User: Which surface of the putative pterin-4-alpha-carbinolamine dehydratase does this nanobody cover?

Target: MSGILAPEELTEALKRLPGWSGDGEGIERTAELPGFATAIAVVDRVAAIAEQLDHHPDIDIRWRTLTFRCSTHSAGGVTARDLDLAARIEEVLAGVS

Starting nanobody: QVQLQESGGGLVQAGGSLRLSCAASGNVDSIIMMGWYRQAPGKEREFVAGIYGAIILYADSVKGRFTISRDNAKNTVYLQMNSLKPEDTAVYYCAAQLRTADYNYWGQGTQVTVSS

Predicted starting complex, target first:
């Protein structure tokens, strides 16, 4: 009884998360920040959120470019937990623009 | 853990309406999604509508005809189904996802039958 989103469910969810893309195995968001210090600050804020949710993204840091990848590995795919985390990451990104 | 109790299914003529309810009990404070799925005989279970916090999603086949809503005080979601068609005939399942679990909790399902 996995919590993996149905294909149409994920398709509709991604329409509500502009900038996010992916499939049932994972969703991702790439963002370029004004500088490296700002990128690290975003990572720290996302880390705090991930700890509160007990659900963590993969984070790739290339200078001032961040890529967040979300999946629920124990379920084998994307669940509502990933959508919750993605929405929170968007709030952090919006706060630094 | 949560328990989900569906109600409101039945037989209705095409063009008619039904309102489904799903009440959640147990660890309801951890719920991050509640929604409706359906399964017709010989078909796979398909998404109908869901509430993910402030985000509401609908399958294309029900947009404009079905409305999902939530009463937070009662931890209950509703599916108002209008302009029903025979192809809406299915067992409708309530589902919930918790912040603390990787799997869905499911109700037992309620039959909706739309006759021509």
């Amino acid at each position: 009884m996995s919590g993996i989103l149905a294909p149409e469910e994920l398709t509709e969810a991604l329409k509500r998360l502009p900038g996010w893309s992916g499939d049932g195995e994972g969703i991702e968001r790439t963002a370029e920040l004004p500088g490296f210090a700002t990128a690290i600050a975003v990572v720290d804020r996302v880390a705090a959120i991930a700890e509160q949710l007990d659900h963590h993204p993969d984070i790739d840091i290339r200078w001032r470019t961040l890529t967040f990848r979300c999946s629920t590995h124990s379920a084998g795919g994307v669940t509502a937990r990933d959508l919750d985390l993605a929405a929170r990451i968007e709030e952090v990104l919006a706060g630094v623009s | 853990q949560v328990q989900l109790q569906e109600s409101g299914g039945g037989l209705v003529q095409a063009g008619g309406s039904l309102r489904l309810s799903c009440a959640a009990s147990g660890n309801v404070d951890s719920i991050i999604m509640m929604g409706w799925y359906r399964q017709a005989p010989g078909k796979e279970r398909e998404f109908v509508a869901g509430i993910y916090g402030a985000i509401i999603l609908y399958a294309d086949s029900v947009k404009g005809r079905f409305t999902i809503s939530r009463d937070n005080a009662k931890n209950t979601v509703y599916l108002q189904m209008n302009s029903l068609k025979p192809e809406d005939t299915a067992v409708y399942y309530c589902a919930a996802q918790l912040r603390t679990a990787d799997y869905n909790y499911w109700g037992q399902g309620t039959q909706v039958t739309v006759s021509s």

Expert: It covers the target's N-terminal tail, a helical stretch from Glu8 to Arg16, and a patch running from Thr72 to Asp84. The binder's CDR2 and nearby framework meet that first helix, CDR1 lies against target Ala80 and Arg81, and CDR3 spans the patch and the tail. Numbering is sequential along each chain, with no antibody scheme. All structures and effects on binding here come from computation rather than experiment.

User: What happens with asparagine in place of Tyr52 and leucine in place of Asn104 in the binder?

Expert: Tyr52 hydrogen-bonds to target Glu9 and rests against Glu9, Ala80 and Leu83, while binder Asn104 shares a backbone hydrogen bond with target Met1. The pair is computed to be strongly unfavorable, so the starting design remains the current lead. No reliable binding arrangement emerges. Losing the aromatic ring may be costly, but the two effects cannot be separated.

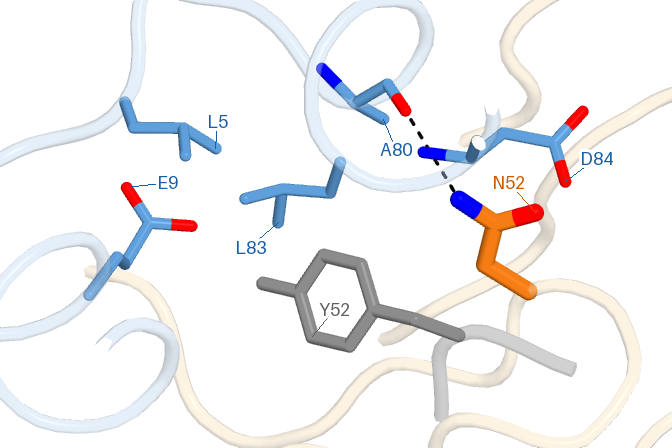
Asparagine in place of Tyr52 near target Glu9, Ala80 and Leu83, with the old side chain gray, the new one orange and target residues blue. Throughout, dashed lines are the polar contacts of just the one model drawn; some don't hold up in repeat predictions, and the text doesn't count them.

User: What about lysine in place of Met33?

Expert: Met33, in CDR1, only grazes target Glu9 and Ala80. This mutation is computed to be favorable and joins the current lead. Lys33 forms a salt bridge with target Glu9 and lies against Ala80, although binder Tyr52 loses its own contact with that alanine. The gain probably comes from placing a positive charge beside the acid.

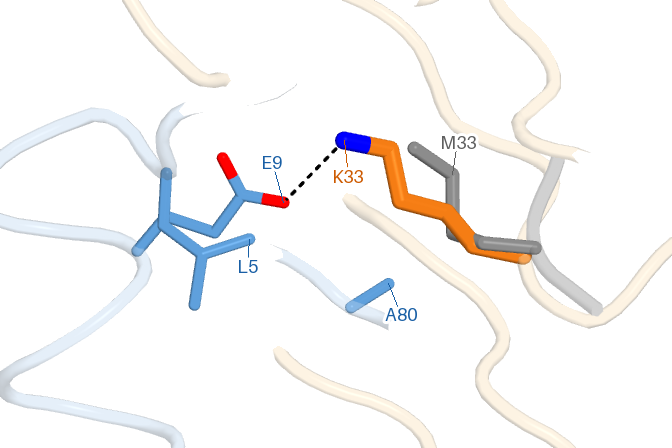
Lysine in place of Met33, with target Leu5, Glu9 and Ala80.

User: And tyrosine in place of Lys33?

Expert: Lys33 supplies that salt bridge to target Glu9 and the contact with Ala80. Tyrosine is computed to be very unfavorable, and lysine stays. The nanobody can no longer be placed with confidence, perhaps because a rigid, neutral ring both removes the charge pairing and crowds the site.

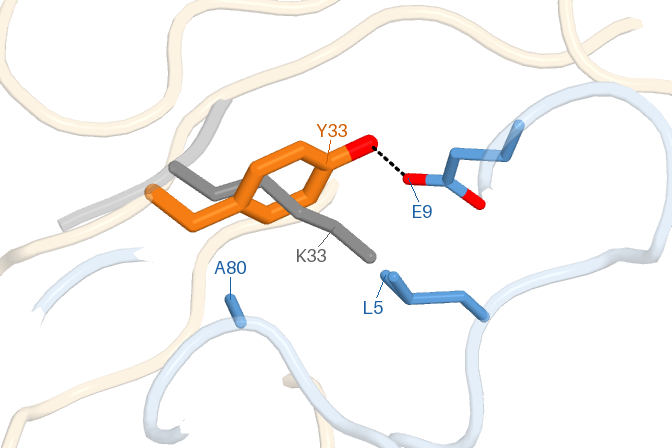
Tyrosine in place of Lys33, with target Leu5, Glu9 and Ala80.

User: How about alanine in place of Tyr52, together with leucine in place of Asn104?

Expert: Tyr52 now touches target Glu9 and Leu83, keeping its hydrogen bond, and the backbone of binder Asn104 bonds to target Met1. This step is computed to be unfavorable by a wide margin and is dropped. Again there is no dependable complex. Both double mutants remove the ring and introduce Leu104, so either change could be responsible.

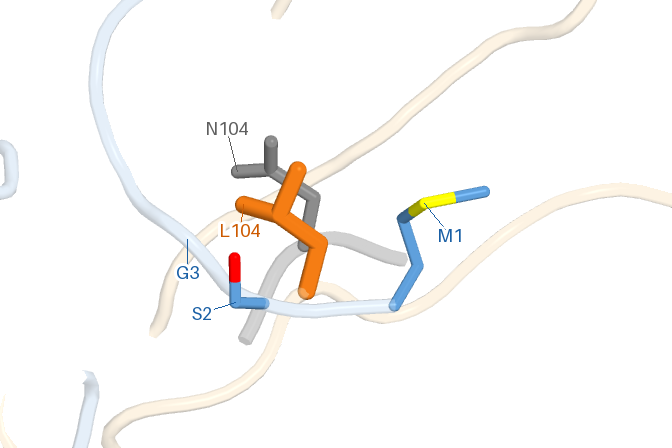
Leucine in place of Asn104, with target Met1, Ser2 and Gly3.

User: What does arginine in place of Ile32 do?

Expert: Ile32, in CDR1, sits against target Ala80 and Arg81. Arginine is computed to be highly unfavorable, so isoleucine remains. The binding geometry becomes uncertain, but a long, positive side chain beside target Arg81 could plausibly be repelled.

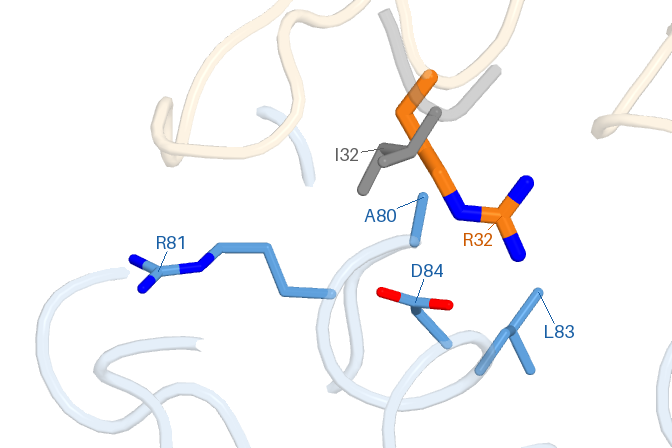
Arginine in place of Ile32, with target Ala80, Arg81 and Asp84.

User: And tryptophan in place of Tyr52?

Expert: The tyrosine hydrogen-bonds to target Glu9 and leans on Glu9 and Leu83. The swap is computed to be roughly neutral, and the current lead keeps tyrosine. Trp52 gives up target Glu9 but touches Leu17 as well as Leu83. Added hydrophobic contact from the larger ring may offset the lost hydrogen bond.

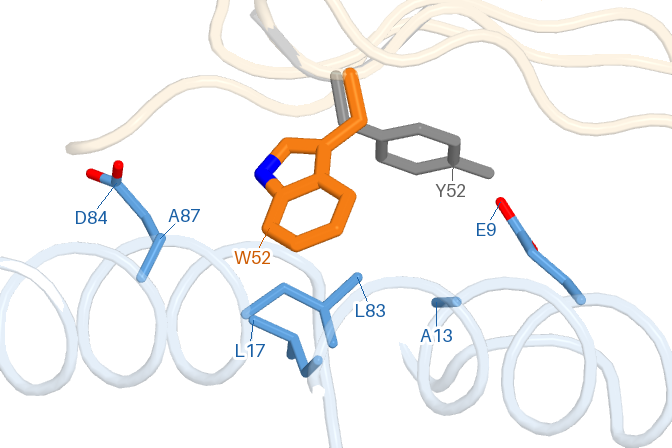
Tryptophan in place of Tyr52, with target Glu9, Leu17 and Leu83.

User: What about alanine in place of Lys33?

Expert: Lys33 pairs with target Glu9 and contacts Ala80. Shortening it is computed to be unfavorable, so lysine is retained. Ala33 scarcely reaches target Ala80, the salt bridge is gone, and binder Gln97 loses a hydrogen bond to target Thr79. Lysine outperforms methionine, tyrosine and alanine, which suggests that its charge and reach matter.

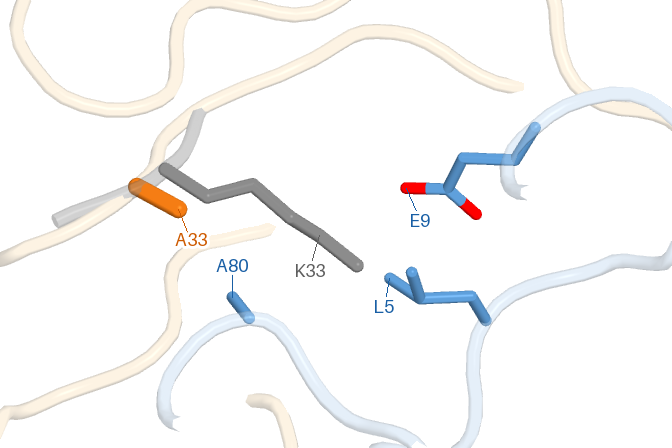
Alanine in place of Lys33, with target Leu5, Glu9 and Ala80.

User: Suppose the binder has tyrosine in place of Ile32 and valine in place of Ile55?

Expert: Ile32 contacts target Ala80 and Arg81, and Ile55, in CDR2, lies along target Arg16. Together the mutations are computed to be unfavorable, and neither is kept. Tyr32 holds target Ala80 but trades Arg81 for Asp84, while binder Val55 only brushes target Arg16. Reduced packing against either arginine could account for the result.

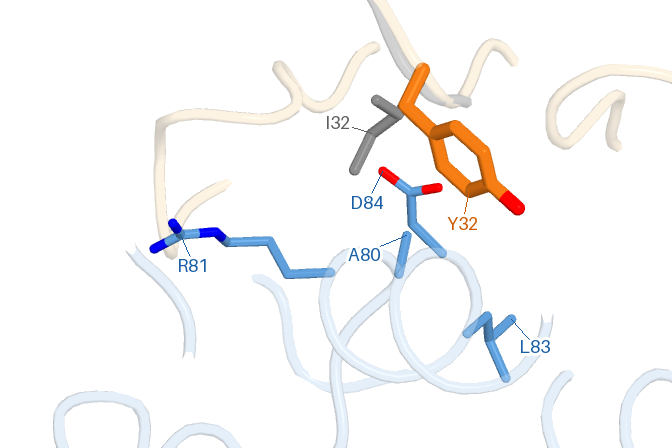
Tyrosine in place of Ile32, with target Ala80, Arg81 and Asp84.

User: How does arginine in place of Gln97 fare?

Expert: Gln97, in CDR3, hydrogen-bonds to target Thr79 and the backbone of Ala80, and also nestles against that alanine. The mutation is computed to be sharply unfavorable, leaving the current lead unchanged. No trustworthy placement results. Arginine is probably too long to reproduce the amide's close hydrogen bonds.

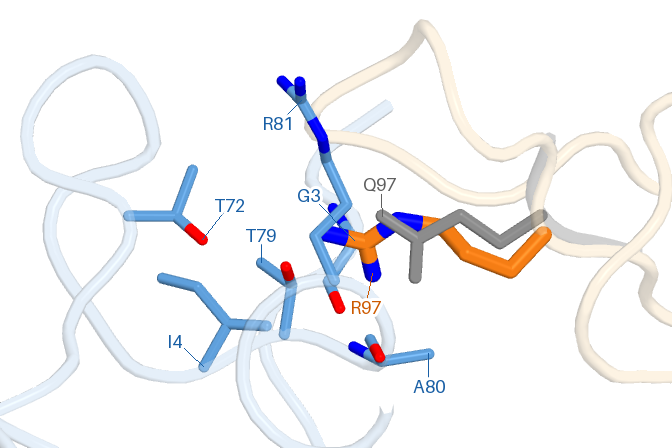
Arginine in place of Gln97, laid onto the earlier design's pose, with target Thr79, Ala80 and Arg81.

User: What about valine in place of Leu57?

Expert: Leu57, in CDR2, covers Glu12, Ala13 and Arg16 on the target helix. Valine is computed to be favorable, so the current lead now carries Lys33 and Val57. It keeps the contacts with target Glu12 and Ala13, while binder Ile32 gains target Asp84 and binder Ile55 gains target Leu17. The smaller side chain may let the nanobody settle closer.

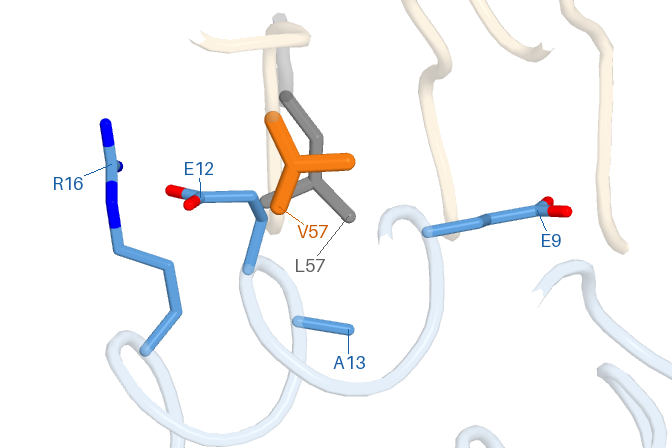
Valine in place of Leu57, with target Glu12, Ala13 and Arg16.

User: And serine in place of Asp29, plus alanine in place of Ile56?

Expert: Asp29, in CDR1, has no lasting contact with the target, and Ile56, in CDR2, bonds through its backbone to target Arg16. The combination is computed to be unfavorable and is set aside. Ala56 keeps that bond. Binder Tyr52 regains target Ala80, but binder Ile55 loses target Leu17. A shift in loop shape is possible, though neither mutation can be singled out.

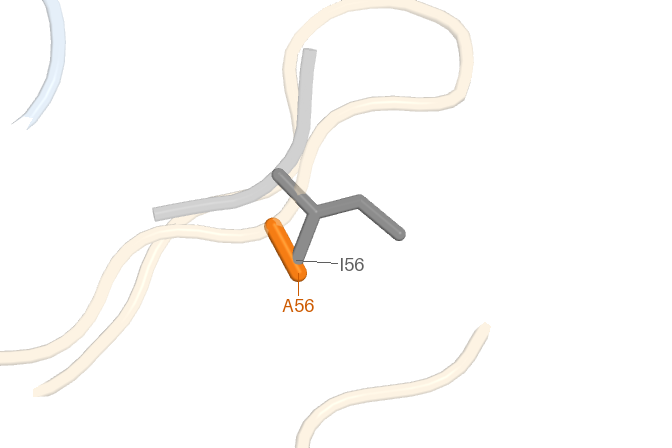
Alanine in place of Ile56, with no target residue near enough to be drawn.

User: What comes of phenylalanine in place of Tyr52?

Expert: Tyr52 hydrogen-bonds to target Glu9 and touches both Glu9 and Leu83. Removing its hydroxyl is computed to be strongly unfavorable, so tyrosine stays. Phe52 contacts target Leu5, Glu9, Ala80 and Leu83, yet the hydrogen bond is lost, as is the one from binder Gln97 to target Thr79. The hydroxyl seems important for a ring this size, whereas the larger tryptophan may compensate by reaching target Leu17.

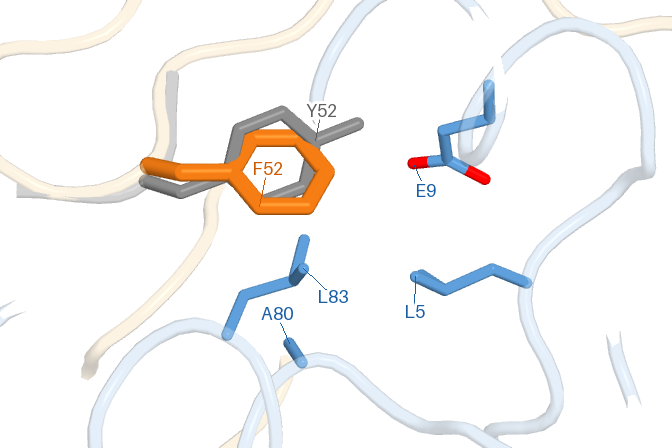
Phenylalanine in place of Tyr52, with target Leu5, Glu9, Ala80 and Leu83.

User: How about arginine in place of Ala59?

Expert: Ala59, in CDR2, makes only glancing contact with target Glu8. Arginine is computed to make little difference and is not adopted. It lies against target Glu8 and forms a salt bridge, and binder Asp60 no longer sits close to that like charge. An exposed ion pair may gain little more than it costs in lost hydration and flexibility.

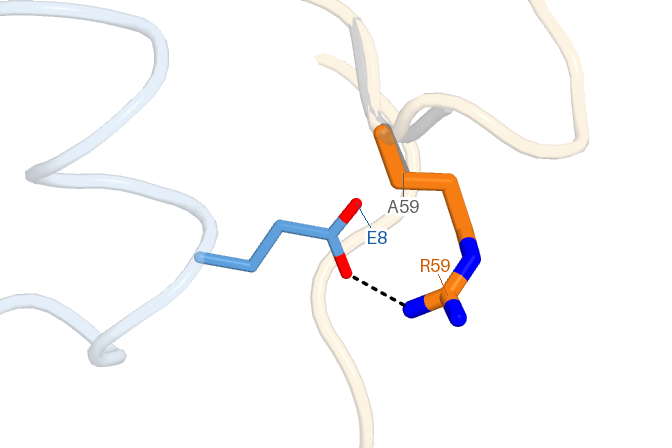
Arginine in place of Ala59, with target Glu8.

User: What about valine in place of Ile55 with phenylalanine in place of Tyr103?

Expert: Ile55 touches target Arg16 and Leu17, and Tyr103, in CDR3, rests on target Ser2. This step is computed to be very unfavorable, and both are discarded. Val55 keeps only target Arg16, while binder Phe103 still meets target Ser2. Such modest contact changes do not explain so large a drop.

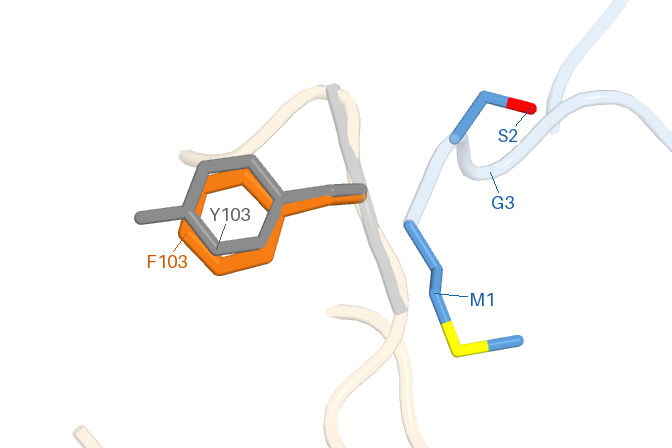
Phenylalanine in place of Tyr103, with target Met1, Ser2 and Gly3.

User: And tryptophan in place of Ala59?

Expert: The alanine just skims target Glu8. Tryptophan is computed to be unfavorable, so alanine remains. Binder Trp59 and Phe47 both press against target Glu8, but binder Asp60 loses its backbone hydrogen bond to that residue, along with the close like charge. The bulky ring may displace the glutamate, costing more than the packing repays.

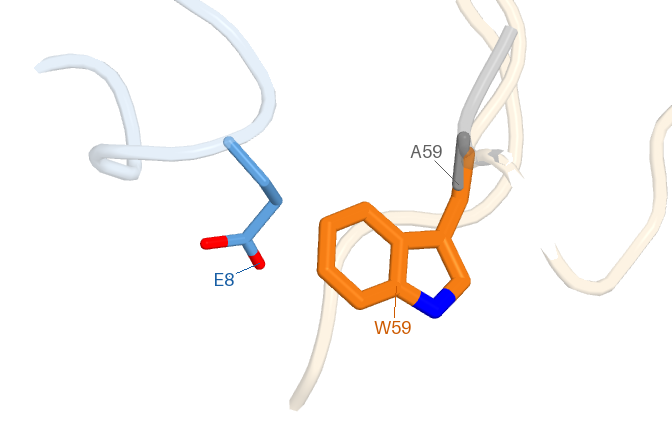
Tryptophan in place of Ala59, with target Glu8.

User: What follows from leucine in place of Ile32 and glutamine in place of Arg99?

Expert: Ile32 contacts target Ala80, Arg81 and Asp84. Arg99, in CDR3, touches target Leu53 and bonds through its backbone to target Arg81. The pair is computed to be unfavorable and is not carried forward. Of those contacts, only the one with target Leu53 disappears. That loss may matter, but so may the lost charge or leucine's different shape.

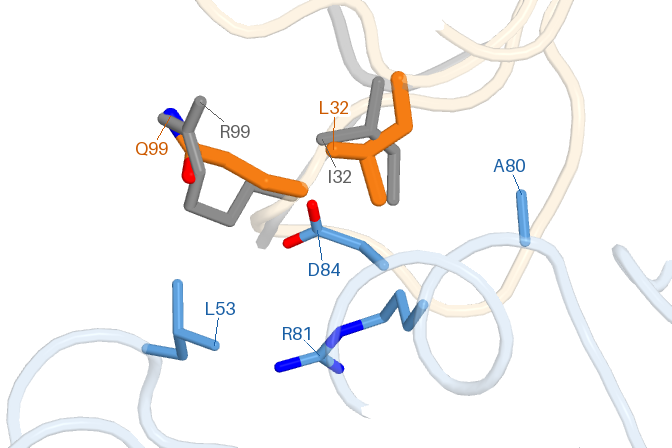
Leucine in place of Ile32 and glutamine in place of Arg99, with target Leu53, Ala80, Arg81 and Asp84.

User: How does leucine in place of Tyr103 do?

Expert: Tyr103 lies against target Ser2. The mutation is computed to be unfavorable, and the current lead stands. Leu103 touches target Met1 instead, while binder Ile32 loses target Asp84 and binder Arg99 loses target Leu53. These wider losses suggest that tyrosine helps position the binding loops.

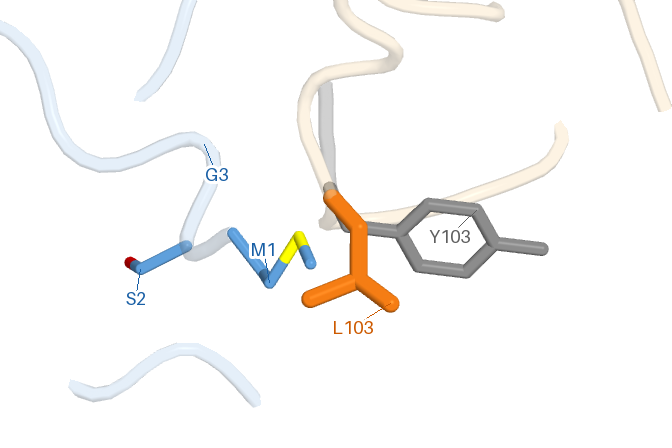
Leucine in place of Tyr103, with target Met1, Ser2 and Gly3.

User: What about asparagine in place of Val57 and glutamate in place of Asp102?

Expert: Val57 covers target Glu12 and Ala13. Asp102, in CDR3, shares a backbone hydrogen bond with target Gly3, touches Thr72, hydrogen-bonds to Ser74 and forms a salt bridge with Arg81. The step is computed to be heavily unfavorable, so both original residues stay. No convincing complex is predicted. The longer acid may disrupt that network, or polar asparagine may suit the helix face poorly.

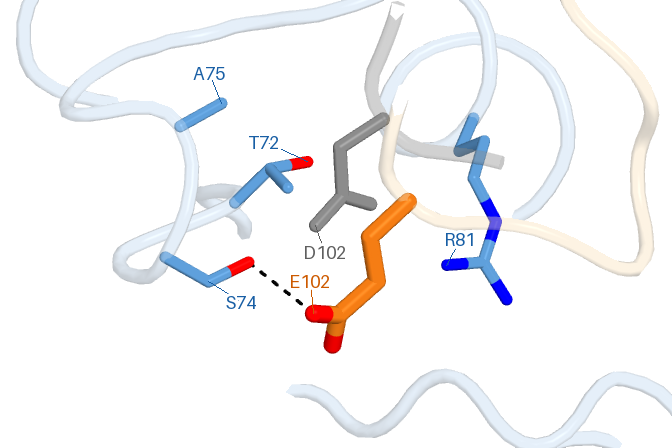
Glutamate in place of Asp102, with target Thr72, Ser74 and Arg81.

User: And methionine in place of Ile55 with aspartate in place of Thr100?

Expert: Ile55 meets target Arg16 and Leu17, while Thr100, in CDR3, has no consistent partner on the target. These mutations are computed to be favorable, and both enter the current lead. Met55 lies against target Arg16 alone, and binder Asp100 lightly contacts target Arg81. Attraction to that positive charge or a better fit by flexible methionine could help, but neither is tested alone.

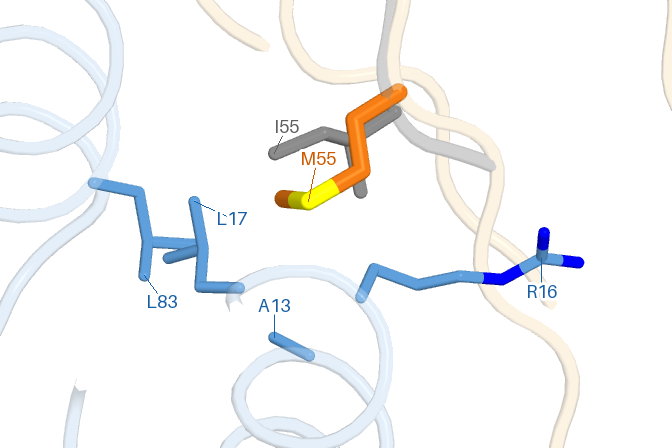
Methionine in place of Ile55, with target Ala13, Arg16 and Leu17.

User: Which design comes out best overall?

Expert: The one carrying Lys33, Met55, Val57 and Asp100: QVQLQESGGGLVQAGGSLRLSCAASGNVDSIIKMGWYRQAPGKEREFVAGIYGAMIVYADSVKGRFTISRDNAKNTVYLQMNSLKPEDTAVYYCAAQLRDADYNYWGQGTQVTVSS

It is computed to be far more favorable than the start, and its interface is predicted with confidence.

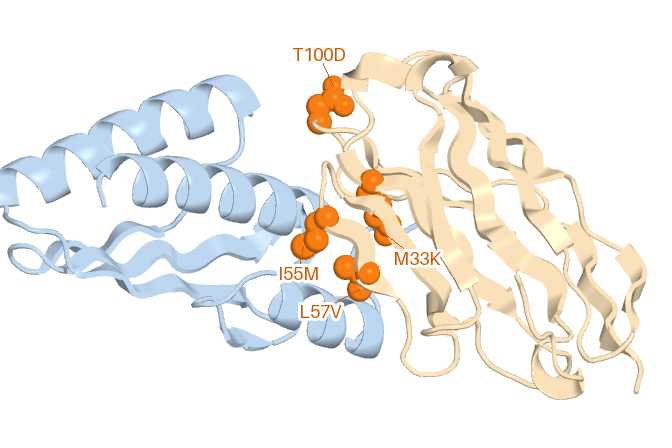
The whole final complex, with the target pale blue, the binder pale orange and side chains that differ from the start as orange spheres.

User: What does this target want from a binder?

Expert: The predictions favor surrounding target Glu9 with the binder's positive Lys33, hydrogen-bonding Tyr37 and Tyr52, and aromatic Phe47, although positions 37 and 47 are never varied. Along the same helix, they favor compact, nonpolar valine at binder position 57, with Met55 and the backbone of Ile56 meeting target Arg16.

Around target Ala80 and Arg81, the preferred binder has hydrophobic Ile32, the amide of Gln97, long Arg99 and the short acid Asp102, with Tyr103 and the backbone of Asn104 holding the target's tail. Support for binder positions 55, 56, 99, 100, 102 and 104 rests on contacts and paired mutations, so it is less certain.

The predictions disfavor arginine at binder positions 32 and 97, the neutral residues tried at 33, phenylalanine at 52, tryptophan at 59 and leucine at 103. Extra contacts alone do not ensure better predicted binding, especially when an existing hydrogen bond is lost.